# Mutations in a nanobody designed against RNA-binding protein S4

The target was bacterial RNA-binding protein S4, possibly a single domain of it.

Target sequence: MEIIEFELKDEYIELNKLLKFTGVCDTGGDAKMSIDQGLVKYNNQVETQRRKKVRKGDTIQFQQYQIEIR

Starting nanobody, numbered sequentially like the target: QVQLQESGGGLVQPGGSLRLSCAASGFAFEKHTMSWVRQAPGEGREWVSSINPDEGYDFYAKSVKGRFTIARDNVKNTLYLLMDSLKSDDTAVYYCAKNRGPRLEDYDSWGQGTQVTVSS

All structures and binding effects described here were computed, and none was measured experimentally.

## CDR2 and the neighbouring CDR3 loop

The first variant carried N52D/Y57R/F59W. Binder Asn52 had hydrogen-bonded to the backbone of target Phe21. Binder Tyr57 had rested against target Phe6, Lys9, Ile13 and Phe21 and hydrogen-bonded to Asp10, while binder Phe59 had covered target Ile4, Phe6, Phe21 and Thr22. The variant was predicted to fall far short of the starting nanobody, which remained the working design. No reliable complex emerged, perhaps because new charges and a larger ring suited this largely hydrophobic patch poorly.

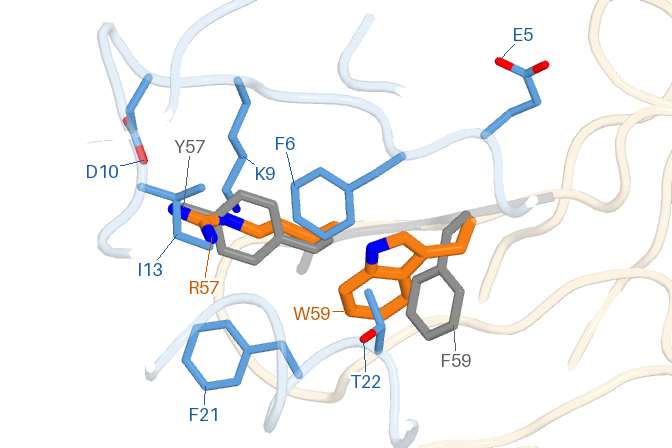
Y57R/F59W overlaid on the earlier pose, with old side chains gray, new ones orange and target residues, including Phe6 and Phe21, blue. Here and below, any dashes link polar atoms that lie close in one sampled model; the discussion ignores those that don't recur across predictions.

G101D replaced a CDR3 glycine that had grazed target Thr22. With it in place, predicted engagement was far worse. The binding mode became uncertain; aspartate may have crowded the site or restricted the loop's backbone.

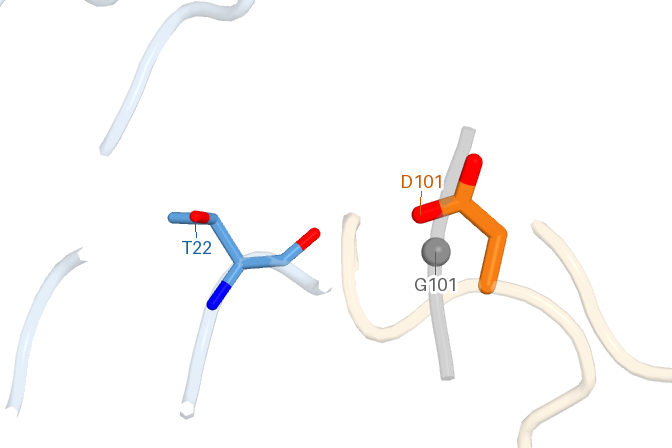
G101D beside target Thr22.

Y57A/F59E/D106Q changed both binder aromatics over target Phe6 and Phe21, plus a CDR3 aspartate near the like-charged target Asp26. Following these mutations, binding was expected to be much weaker. The nanobody could not be placed reliably, suggesting that lost aromatic packing outweighed any relief of repulsion.

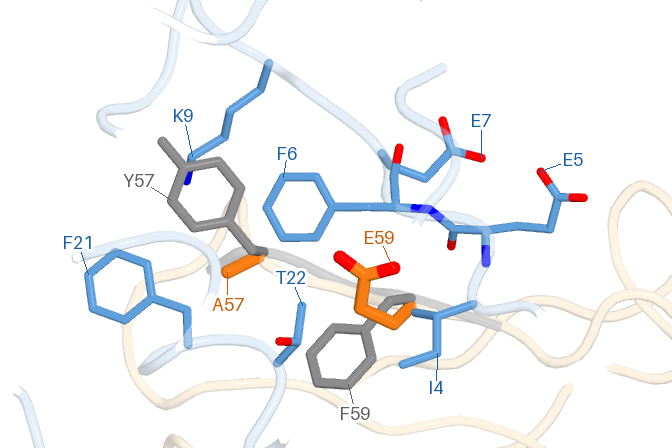
Y57A/F59E overlaid on the earlier pose, near target Ile4, Phe6 and Phe21.

D58S altered a CDR2 aspartate that had lain against target Glu7 and shared a backbone hydrogen bond with it. This variant was predicted to outperform the working design and replaced it. Serine kept the bond, probably while easing repulsion between the acids. Elsewhere, binder Lys65 gained a salt bridge to target Glu5, and binder Arg100 gained contacts with target Asp26.

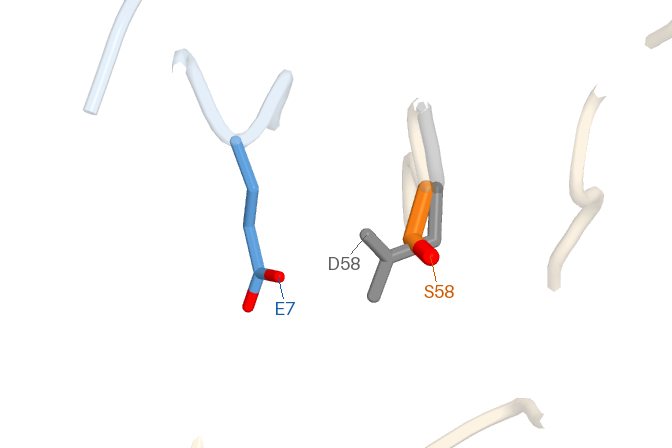
D58S beside target Glu7.

## CDR3 and the target loop around Gly23

In E30S/D54E/P102S, binder Glu30 and Asp54 had lacked steady contacts, whereas Pro102 had leaned on target Ile4 and Tyr65. The target was engaged far less well in the prediction. Binder Ser102 only brushed target Lys20, Gly23 and Asp26, while binder Leu104 moved onto target Ile4 and Gly23, and some framework contacts disappeared. Losing the rigid proline may have rearranged CDR3, although that mutation was not isolated.

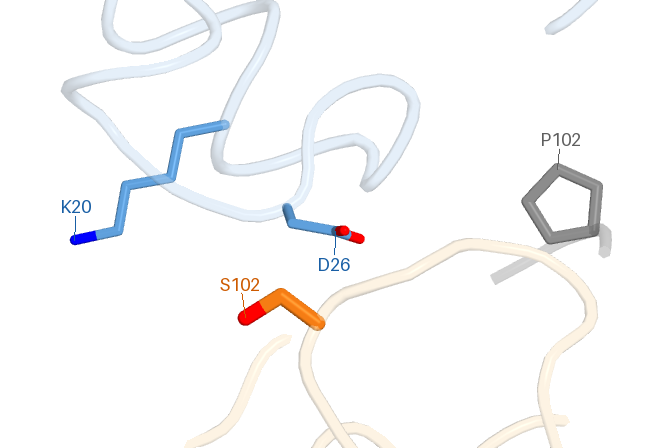
P102S near target Lys20 and Asp26, with the old binder overlaid on the new pose.

G56E/R103Y/D106P replaced binder Gly56, which had skimmed target Lys9; binder Arg103, which had paired with target Asp26 and touched Tyr65; and binder Asp106, also near that aspartate. The nanobody was expected to bind far less tightly. No dependable arrangement was found, possibly reflecting the lost salt bridge or new backbone constraints.

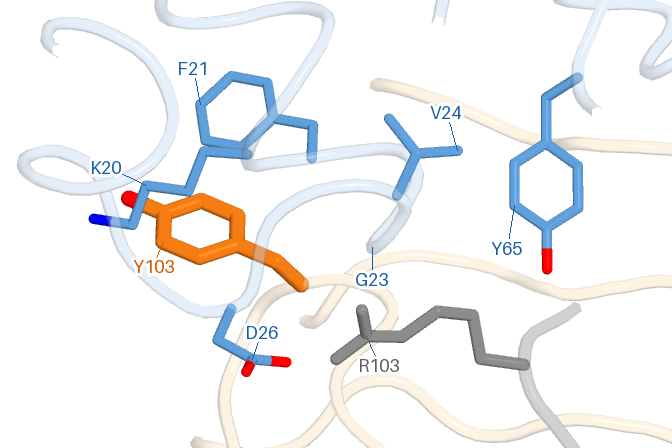
R103Y overlaid on the earlier pose, near target Asp26 and Tyr65.

L104H changed a CDR3 leucine with no persistent target contact. The variant was predicted to underperform the working design by a wide margin. Binder His104 hydrogen-bonded to target Glu2, lay against Ile4, Gly23 and Tyr65, and paired backbones with Gly23. However, binder Phe59 left target Phe21, binder Tyr60 left target Glu7, and binder Lys65 lost its salt bridge to target Glu5. Accommodating histidine may have cost more than it contributed.

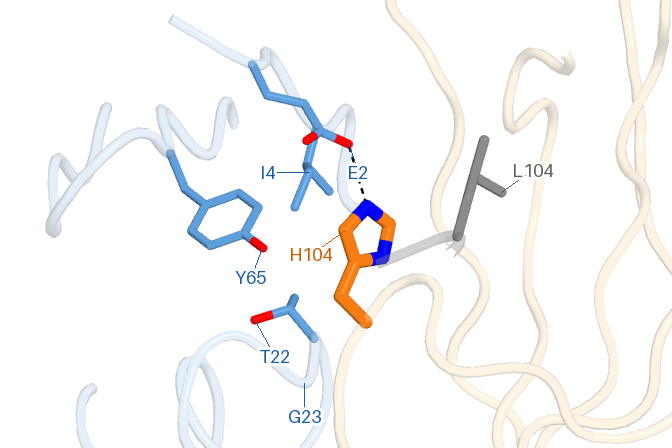
L104H near target Glu2, Gly23 and Tyr65, with the old binder overlaid on the new pose.

F59V/R100N/R103Y exchanged the binder ring over target Ile4 and Phe6 and both CDR3 arginines salt-bridged to target Asp26. With these mutations, modelled engagement was far poorer. No credible complex formed, plausibly because hydrophobic coverage and charge pairing were reduced together.

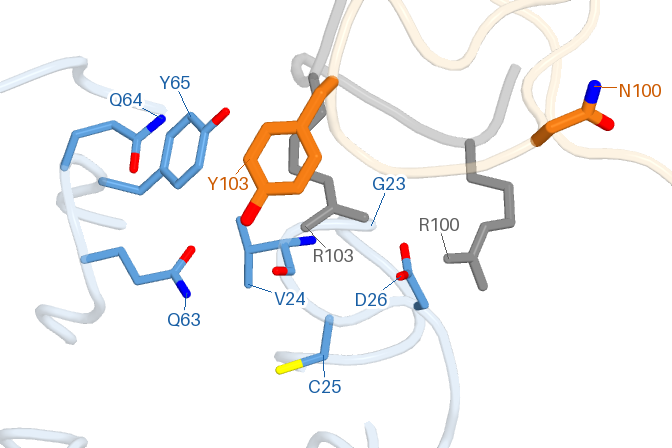
R100N/R103Y overlaid on the earlier pose, near target Cys25, Asp26 and Tyr65.

N52T/P102N/L104H altered binder Asn52, bonded to the target Phe21 backbone; binder Pro102, against target Ile4 and Tyr65; and the binder's unengaged Leu104. Tighter binding was predicted, and all three mutations entered the working design. Binder Thr52 rested on target Phe21, and binder Asn102 only grazed target Gly23. Binder His104 again bonded to target Glu2 and Gly23 and covered Ile4 and Tyr65. Since L104H alone had been unfavorable, its value apparently depended on its companions, perhaps because replacing proline vacated the surface histidine occupied.

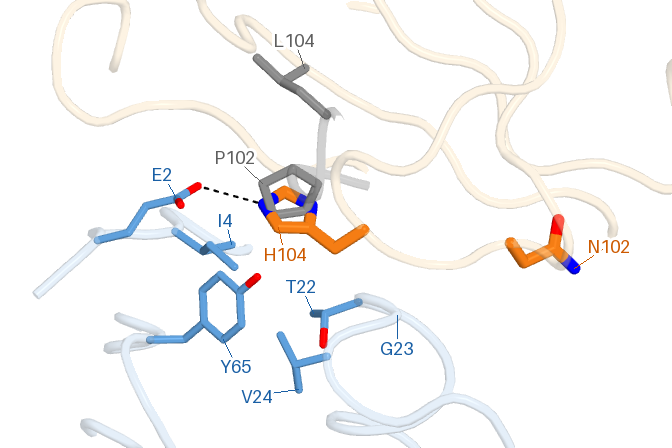
P102N/L104H near target Ile4, Gly23 and Tyr65, with the old binder overlaid on the new pose.

## The surfaces around target Glu2 and Phe21

T33S/S58T/H104L/E105K changed the binder's noncontacting Thr33, its Ser58, backbone-bonded to target Glu7, and its His104 and Glu105, both beside target Glu2. The variant greatly underperformed the working design in predicted binding. Binder Thr58 kept the backbone bond and Lys105 formed a salt bridge with target Glu2, but binder Leu104 retained only target Ile4. Losing the histidine's hydrogen bonds was a plausible cause.

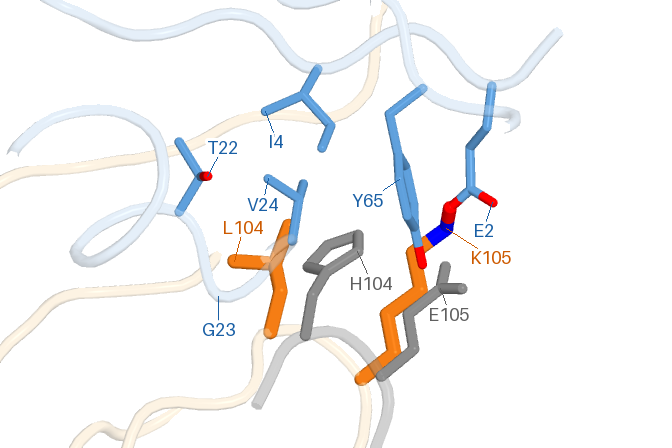
H104L/E105K near target Glu2, Ile4 and Tyr65.

T52N/Y57G/G101L/R103S replaced binder Thr52 and Tyr57, both against target Phe21, and binder Gly101 and Arg103, which had respectively skimmed and rested on target Asp26. Computed engagement was far worse. The nanobody's position was unresolved, and removal of the whole tyrosine side chain may have contributed.

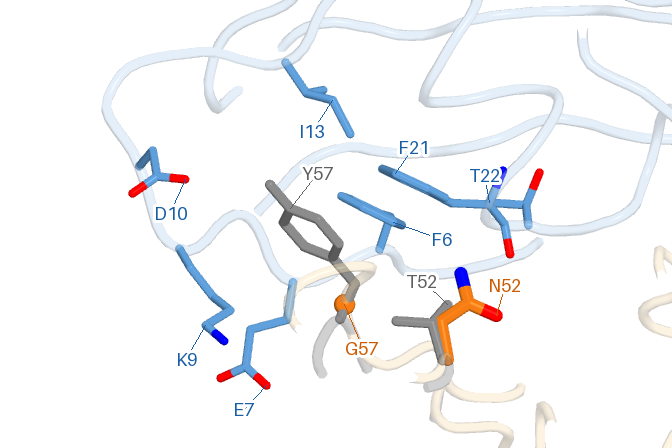
T52N/Y57G overlaid on the earlier pose, near target Phe6, Ile13 and Phe21.

E105K alone reversed a CDR3 negative charge near target Glu2. The nanobody was expected to bind about as tightly as before, and the mutation was not retained. Binder Lys105 lay against target Glu2 and formed a salt bridge, whose benefit may have been offset by the cost of shedding water.

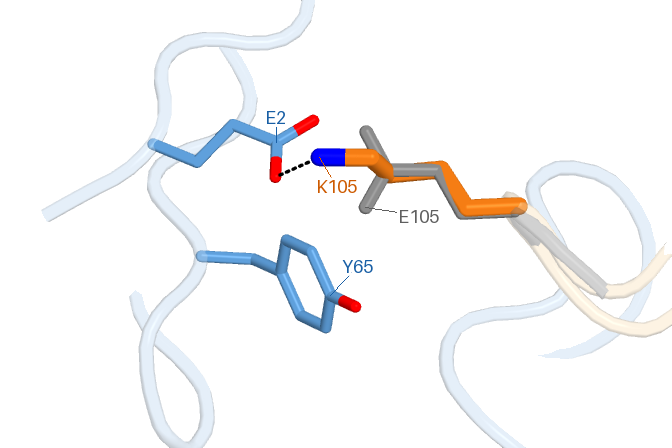
E105K beside target Glu2 and Tyr65.

P53A/H104F/E105G changed binder Pro53, which had no steady contact; His104, bonded to target Glu2 and Gly23; and the binder's adjacent Glu105. This variant was predicted to perform far below the working design. No trustworthy complex resulted. Phenylalanine lacks histidine's hydrogen-bonding nitrogens, and the other mutations may have loosened both loops.

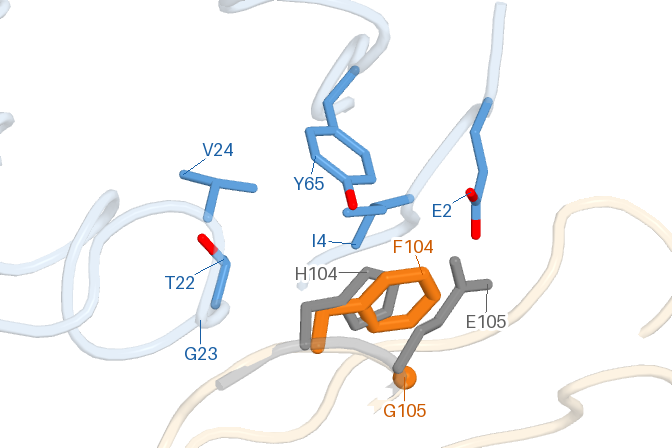
H104F/E105G near target Glu2, Gly23 and Tyr65.

T52N/P53A/H104F/D106Y again replaced that histidine, together with the binder's noncontacting Pro53 and Asp106 and its Thr52, which had touched target Phe21. With these in place, predicted engagement was much poorer. The binding geometry was again uncertain, possibly owing to the mutations shared with the preceding variant.

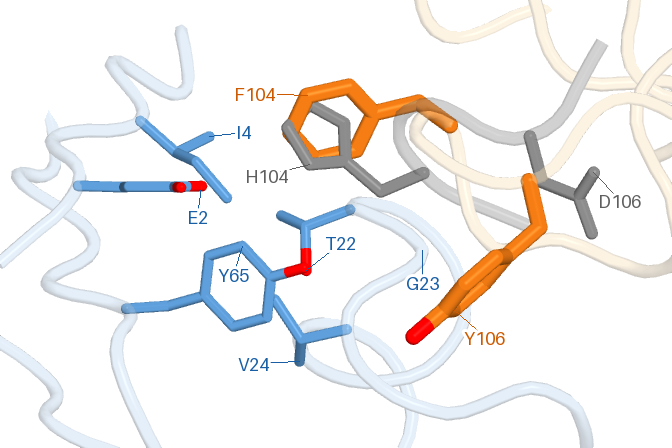
H104F/D106Y near target Glu2, Ile4 and Tyr65.

In H32A/D54E/N99H/E105K, binder His32, Asp54 and Asn99 had made no lasting contacts, while Glu105 had faced target Glu2. Following these mutations, tighter binding was predicted, and the variant became the working design. Only binder Lys105 gained a contact, its salt bridge to target Glu2. Because E105K alone had been neutral, the contacts did not explain the improvement.

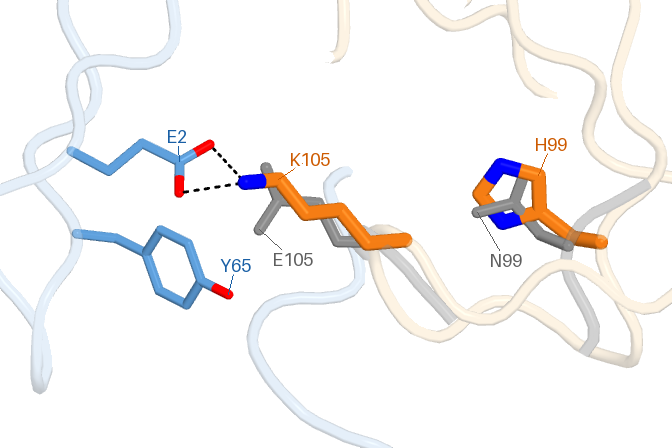
N99H/E105K with target Glu2 and Tyr65.

## The patch around target Phe6

F59Y added a hydroxyl to the binder ring covering target Ile4, Phe6, Phe21 and Thr22. The variant roughly matched the working design in predicted binding and was not adopted. Binder Tyr59 kept all these partners except target Phe21, suggesting that either ring covered the patch adequately.

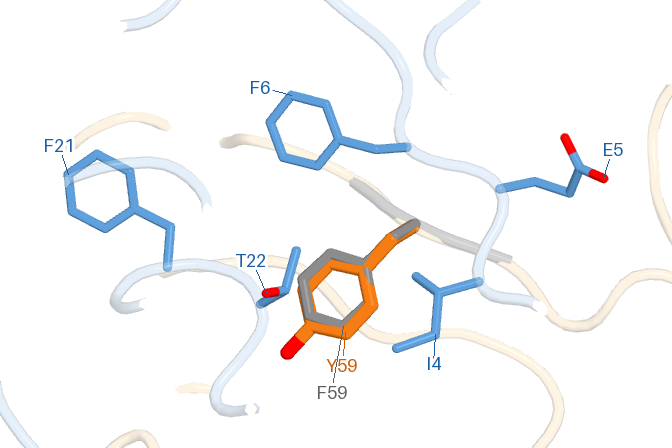
F59Y near target Ile4, Phe6, Phe21 and Thr22.

Y57L replaced the binder tyrosine lying against target Phe6, Lys9, Ile13 and Phe21. With leucine in place, modelled engagement was worse. Binder Leu57 no longer reached target Ile13, so hydrophobicity without the ring's length was probably insufficient.

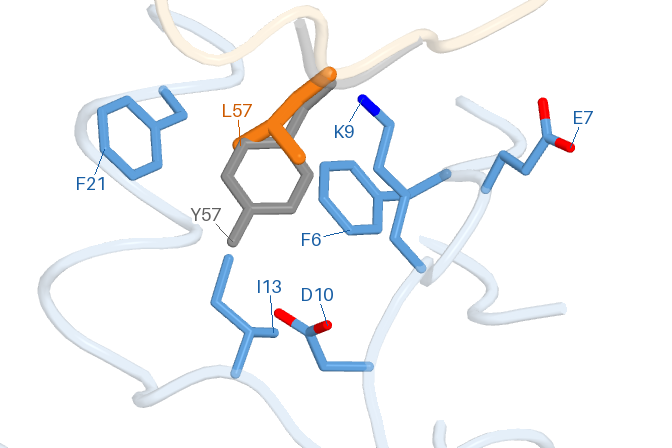
Y57L near target Phe6, Lys9, Ile13 and Phe21.

Y57R put a positive charge in place of the same tyrosine and its packing. The nanobody was expected to bind less tightly. Binder Arg57 kept target Phe6 and Phe21 but lost Lys9 and Ile13, although binder Asn102 gained a hydrogen bond to the target Asp26 backbone. A flexible cation probably fitted poorly beside target Lys9.

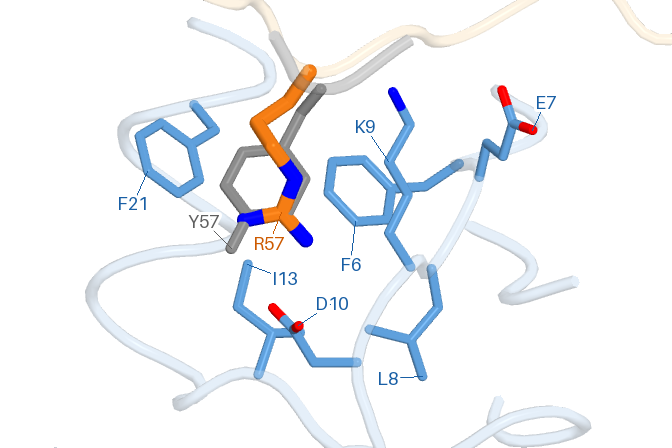
Y57R near target Phe6, Lys9, Ile13 and Phe21.

Y57N/S58Q/N102D/H104K changed that tyrosine along with binder Ser58, bonded to target Glu7; binder Asn102, lightly touching target Lys20 and Gly23; and binder His104, bonded to target Glu2 and Gly23. The variant was predicted to underperform the working design severely. It could not be positioned with confidence, perhaps because CDR2 and CDR3 each lost a packing ring.

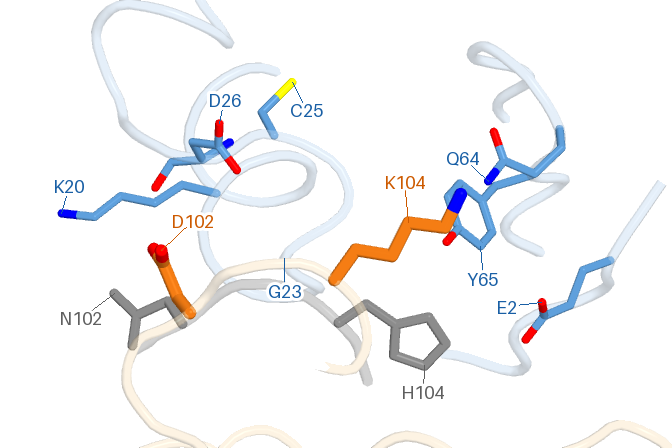
N102D/H104K overlaid on the earlier pose, near target Glu2, Gly23 and Asp26.

## The interface as a whole

The best design carried H32A/N52T/D54E/D58S/N99H/P102N/L104H/E105K. Its complex was modelled with confidence, and its predicted binding was far better than that of the starting nanobody.

Final sequence: QVQLQESGGGLVQPGGSLRLSCAASGFAFEKATMSWVRQAPGEGREWVSSITPEEGYSFYAKSVKGRFTIARDNVKNTLYLLMDSLKSDDTAVYYCAKHRGNRHKDYDSWGQGTQVTVSS

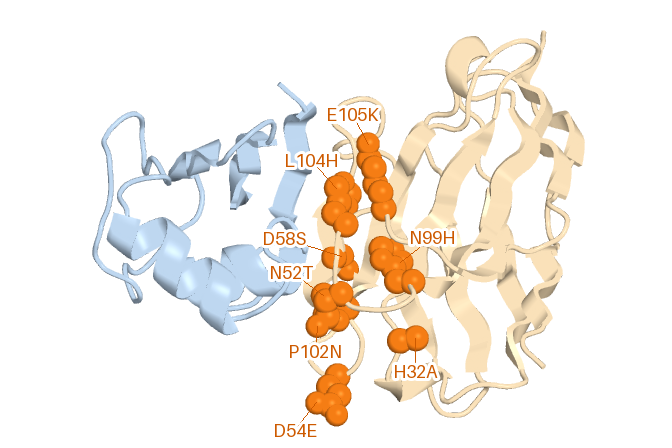
The final complex, with the target pale blue, the binder pale orange and side chains differing from the start as orange spheres.

The predictions favored aromatic coverage of target Ile4, Phe6, Ile13 and Phe21, supplied by tyrosine at binder position 57 and phenylalanine or tyrosine at 59. Alongside, binder positions 58 and 60 paired backbones with target Glu7 and Glu5, with neutral serine preferred to aspartate at 58. Positive binder residues Lys65, Arg103 and Lys105 met target Glu5, Asp26 and Glu2, respectively, although the last pairing brought no predicted gain alone. Binder His104 combined packing with hydrogen bonding between target Glu2, Gly23 and Tyr65, but was favored only when introduced with N52T/P102N.

The predictions argued against leucine or arginine at binder position 57, aspartate in place of Gly101, and histidine at 104 without its accompanying mutations. They also disfavored every combination that removed binder Arg103 or the established His104, although neither removal was tested alone.